The target is ribonuclease H from the Rhizobium/Agrobacterium group.

Target sequence: MMESSAPHDLQLYVDGSYDPIKRIGGWGVVMLRNNVEVASRSGSIGCADSSAPELLAILEALHWLDENAPGEAATIWSDSTYTVTGCNRWRHIWRTNHWRKRAPNGKGRSRDVPNVDHWKALDTCLTRCDRIEIAWCKGHVGLPWNERADALARQAIQHATVATAVC

Starting minibinder: QYNFADFSVEDLINLGRGILDADPDMLTDEEIRQLRAQLRRLTAGGPLTASDEEAVRLVREIFARYQERLERRRAAQ

All structures and binding effects here are computed predictions, not measurements.

The binder's loop residue Y2 hydrogen-bonds to target T81 and T85 and rests against T81, V84 and W136. Can swapping Y to H at position 2 be regarded as beneficial for engagement of the target?

Result: No, it is predicted to be inconsequential, and the starting design remains the parent. H2 makes no lasting contact and the binder shifts, but new hydrogen bonds to target S50 and R102 may offset the loss.

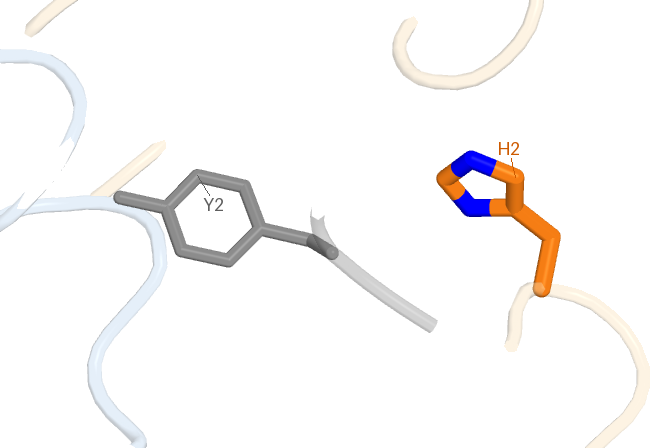
Y to H at position 2, with the old side chain gray and the new one orange; target residues, blue in these close-ups, are too distant to appear. These views use one predicted model apiece and draw its polar contacts as dashes; the text counts only contacts that most of the models share.

In the binder's first helix, N14 only grazes target T81. Is N to D at position 14 a gain, a loss or a wash?

Result: A predicted wash, so the parent stays. The similarly sized aspartate also just grazes T81, probably too peripherally for its charge to matter.

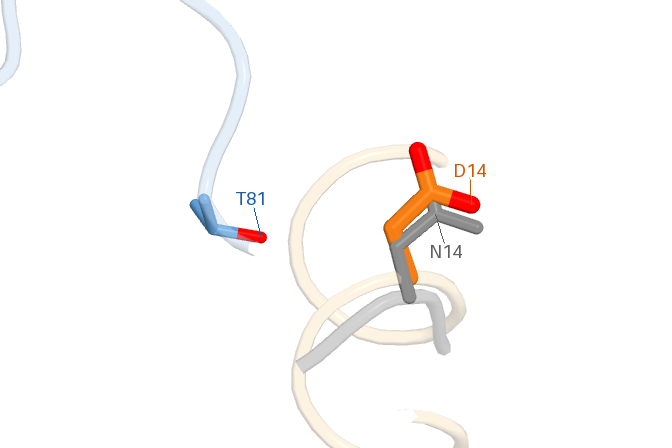
N to D at position 14, beside target T81.

R36, in the binder's second helix, has no lasting target contact. Is R to S at position 36 likely to make the binder stickier?

Result: No, it is predicted to be far less sticky and is dropped. The design cannot be placed reliably on the target. Contacts do not explain this, though serine suits helices poorly and may weaken the fold.

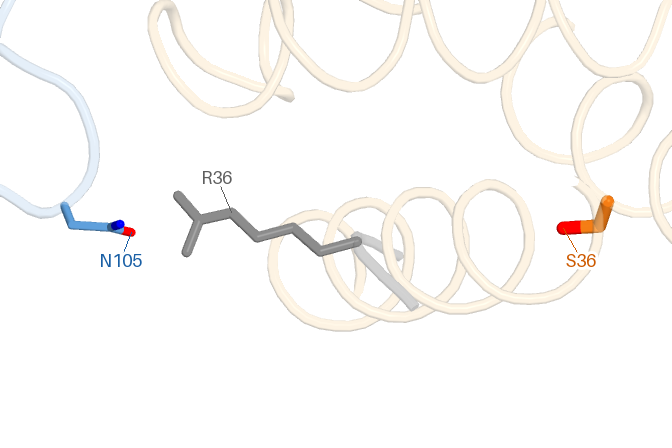
R to S at position 36, overlaid on the parent's pose near target N105.

L15, in the binder's first helix, lies against target T81 and W90. Does L to F at position 15 compromise recognition of the target?

Result: No, predicted recognition improves, and this design becomes the parent. F15 keeps both partners and adds target T85. The broad ring probably covers the threonines and tryptophan more fully, outweighing the contacts lost from binder Y2 to T81 and from binder I19 to W90.

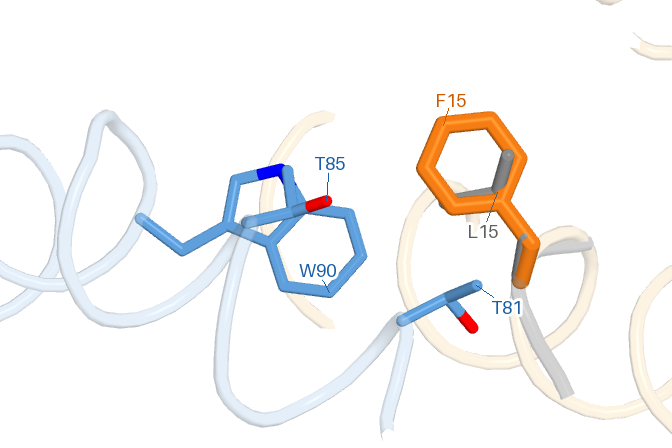
L to F at position 15, with target T81, T85 and W90.

One helical turn along, binder G18 brushes target W90. Would G to K at position 18 tighten or loosen the grip?

Result: Loosen it greatly, by prediction, so glycine stays. No dependable binding arrangement emerges. Glycine likely lets the helix approach the target closely, leaving no room for a long, charged side chain.

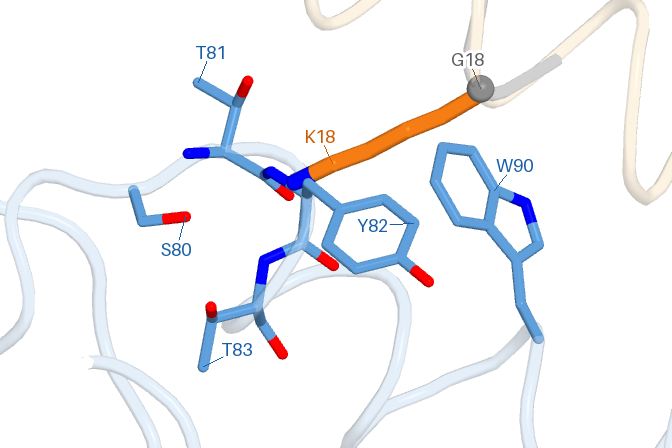
G to K at position 18, overlaid on the parent's pose with target S80, T81, Y82, T83 and W90.

Binder D21, late in the first helix, lightly contacts target K101 and R102. What is the effect of D to Q at position 21?

Result: Negative for predicted binding, and the parent stays. Q21 leans on K101 and forms a backbone hydrogen bond with R102, while binder D6 loses its hydrogen bond to target K138. Removing a negative charge beside two positive residues may cost more than the new contacts return.

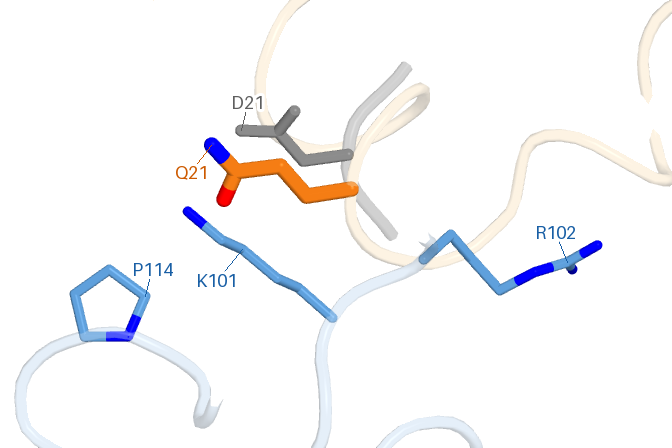
D to Q at position 21, with target K101, R102 and P114.

The binder's loop residue D23 forms a salt bridge with target R89 and touches I93. Does D to N at position 23 benefit engagement?

Result: No, it is predicted to be severely detrimental and is discarded. N23 loses both partners and merely skims target R102. Since asparagine has nearly the shape of aspartate, the missing charge is the likely cause.

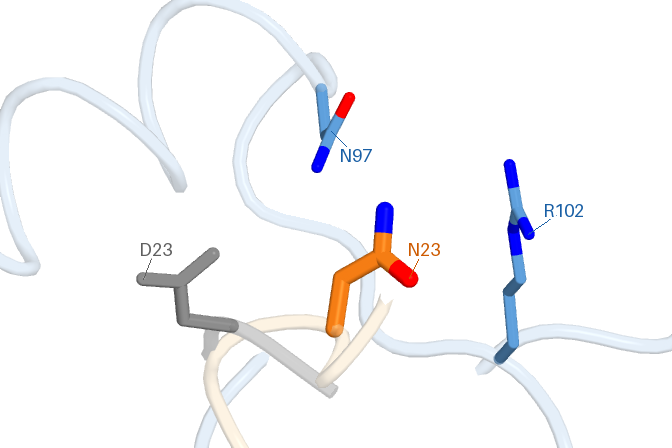
D to N at position 23, the old binder overlaid on the new pose, with target N97 and R102.

Binder N14 grazes target T81, F15 covers T81, T85 and W90, and loop residue L27 has no regular partner. Are N to D at position 14, F to L at position 15 and L to F at position 27 together a gain, a loss or a wash?

Result: A large predicted loss, and none is kept. L15 holds only W90, while D14 and F27 make no lasting contact. Giving up the ring at 15 probably contributes, but this design cannot apportion the blame.

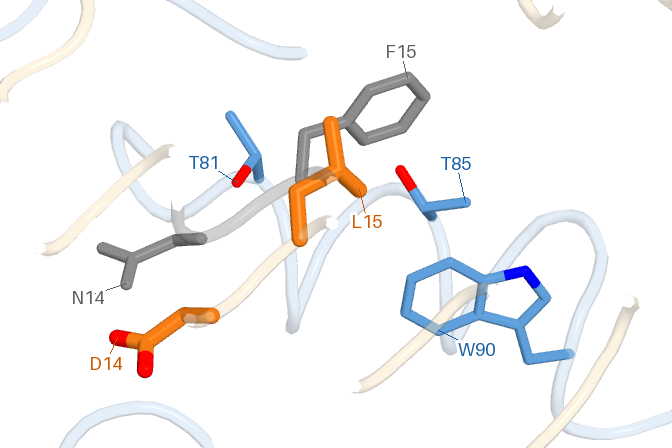
F to L at position 15 and N to D at position 14, with target T81, T85 and W90.

In the current parent, binder R36 just reaches target N105. Is R to I at position 36 likely to make the binder stickier?

Result: No, it is predicted to be less sticky, so arginine stays. I36 has no regular partner, and binder Y2 and D6 lose hydrogen bonds despite some contacts gained elsewhere. Both isoleucine and serine remove a charge and favor helices less than arginine, so the effect may run through the binder's own structure.

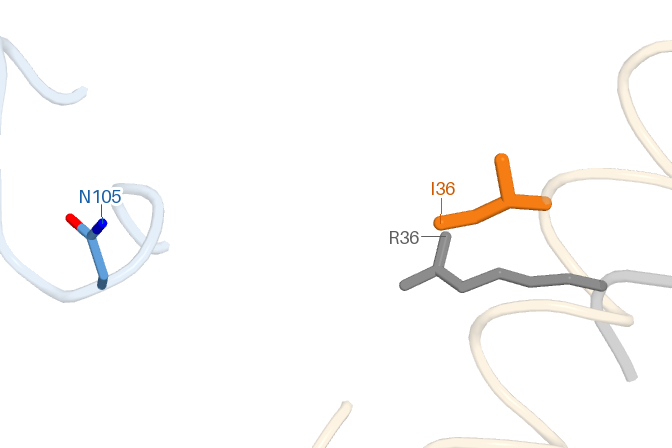
R to I at position 36, near target N105.

Binder N14 still makes only glancing contact with target T81. Does N to M at position 14 compromise recognition?

Result: No, predicted recognition improves, making this the new parent. M14 settles against target Y82, and binder D21 gains a hydrogen bond to target W94, though binder F7 leaves target W136. Long, nonpolar methionine can probably cover an aromatic surface that short, polar asparagine and aspartate miss.

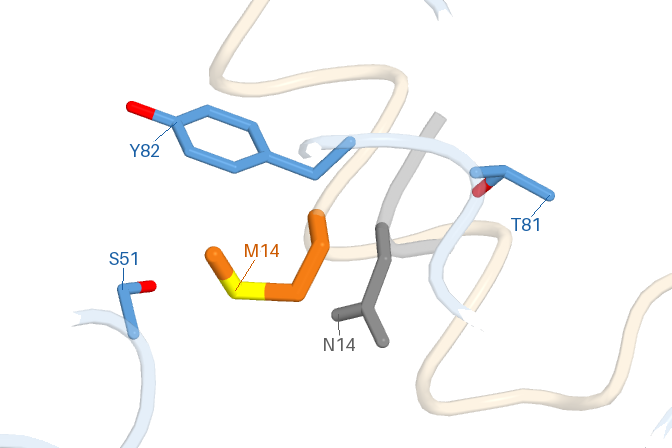
N to M at position 14, with target S51, T81 and Y82.

L70, in the binder's third helix, rests against target R89. Would L to V at position 70 tighten or loosen the grip?

Result: Neither, according to the prediction, and the parent stays. V70 also meets R89, suggesting that either nonpolar side chain suffices.

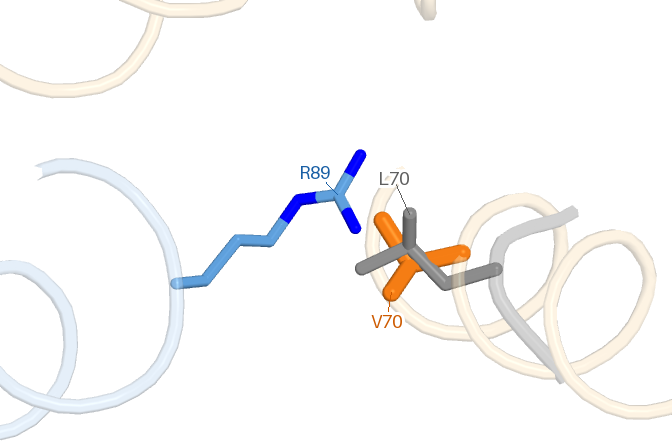
L to V at position 70, beside target R89.

The binder's loop residue T49 has no persistent target contact. What is the effect of T to S at position 49?

Result: Neutral for predicted binding, so threonine stays. S49 likewise finds no partner, and losing a methyl group away from the interface presumably changes little.

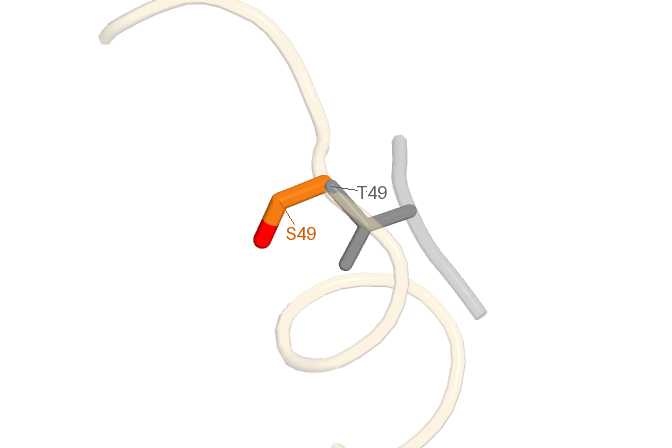
T to S at position 49, with no target residue near enough to draw.

Binder D11 skims target D79 and T81, Y66 hydrogen-bonds to target W90, and L70 meets target R89. Can D to F at position 11, Y to R at position 66 and L to V at position 70 together be regarded as beneficial?

Result: No, they are predicted to be highly detrimental and are dropped. The binder finds no credible placement. The swap at 70 was harmless alone, so suspicion falls on the others: F11 may crowd the target, and R66 may be repelled by R89. Neither is tested separately.

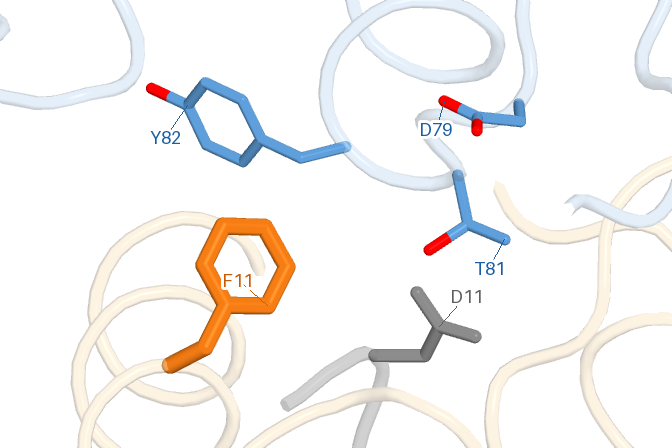
D to F at position 11, overlaid on the parent's pose with target D79, T81 and Y82.

R73, in the binder's third helix, sits near the like charge of target R89. Is R to Q at position 73 a gain, a loss or a wash?

Result: A wash in the prediction, leaving the parent unchanged. Q73 replaces the apparent repulsion with a hydrogen bond to R89. Water may screen these side chains enough that neither interaction counts for much.

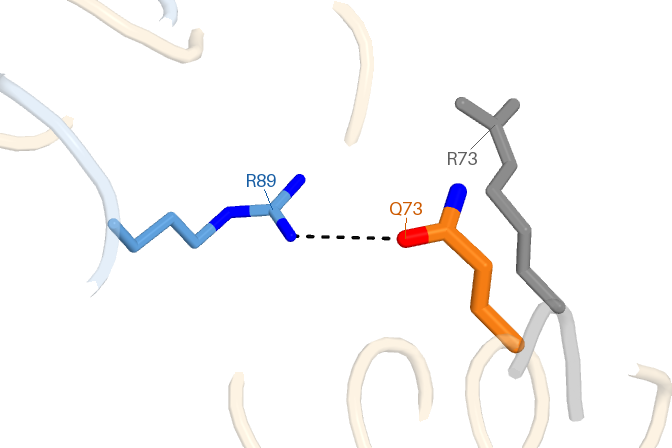
R to Q at position 73, beside target R89.

Binder E10 has no lasting partner, I19 brushes target W90, and L70 lies against target R89. Are E to H at position 10, I to V at position 19 and L to V at position 70 together likely to make the binder stickier?

Result: Yes, it is predicted to be stickier, and all three are kept. V19 nestles against W90, V70 retains R89, and H10 has no partner. Binder F7 regains target W136 and binder D11 hydrogen-bonds to target T81, while binder D6 lets go of target K138. The smaller valine at 19 may let the helix seat better, but neither it nor H10 is tested alone.

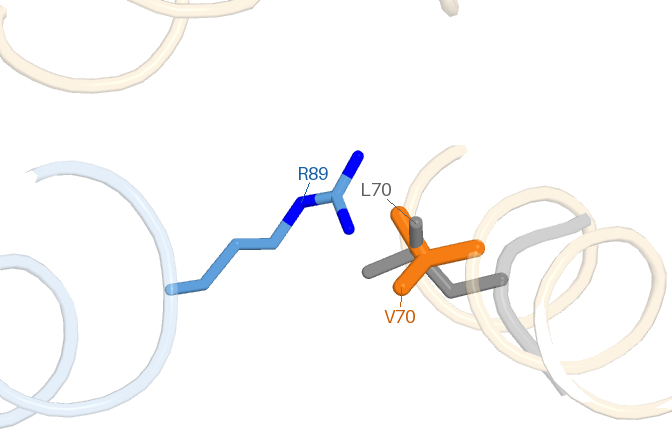
L to V at position 70, one of three swaps in this design, beside target R89.

That design is the best overall, carrying H10, M14, F15, V19 and V70. Its modelled interface is confident, and its predicted binding is far better than the starting design's.

Final sequence: QYNFADFSVHDLIMFGRGVLDADPDMLTDEEIRQLRAQLRRLTAGGPLTASDEEAVRLVREIFARYQERVERRRAAQ

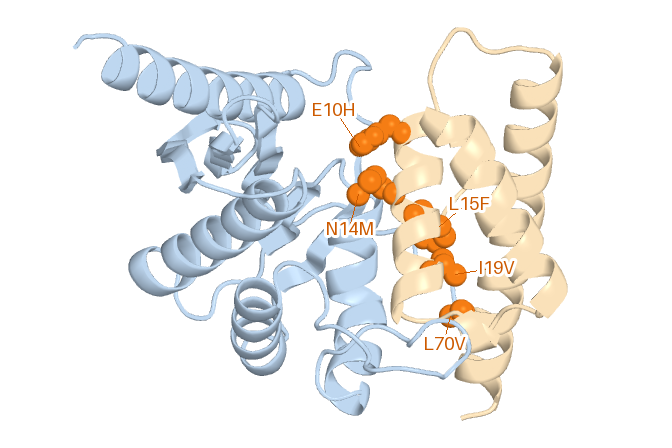
The final complex, with the target pale blue, the binder pale orange and the changed side chains as orange spheres.

The predictions favor a binder whose first helix lays nonpolar side chains across target T81, Y82, T85, W90 and W94. That means an aromatic ring at binder position 15, a long nonpolar residue such as methionine at 14, and, as in the best design, compact residues at 18, 19 and 22. Binder Y2 and F7 cover target W136, although histidine is tolerated at 2.

Beside this patch, the predictions favor negative charge facing target R89, K101 and R102, above all at binder position 23 and also at 21. Binder Y66 hydrogen-bonds to target R89 and W90, while position 70 accepts leucine or valine and 73 accepts arginine or glutamine.

They disfavor lysine at binder position 18, neutral amides at 21 or 23, and the combination that brings F11 and R66. They also disfavor serine or isoleucine in place of R36, even though that residue hardly meets the target.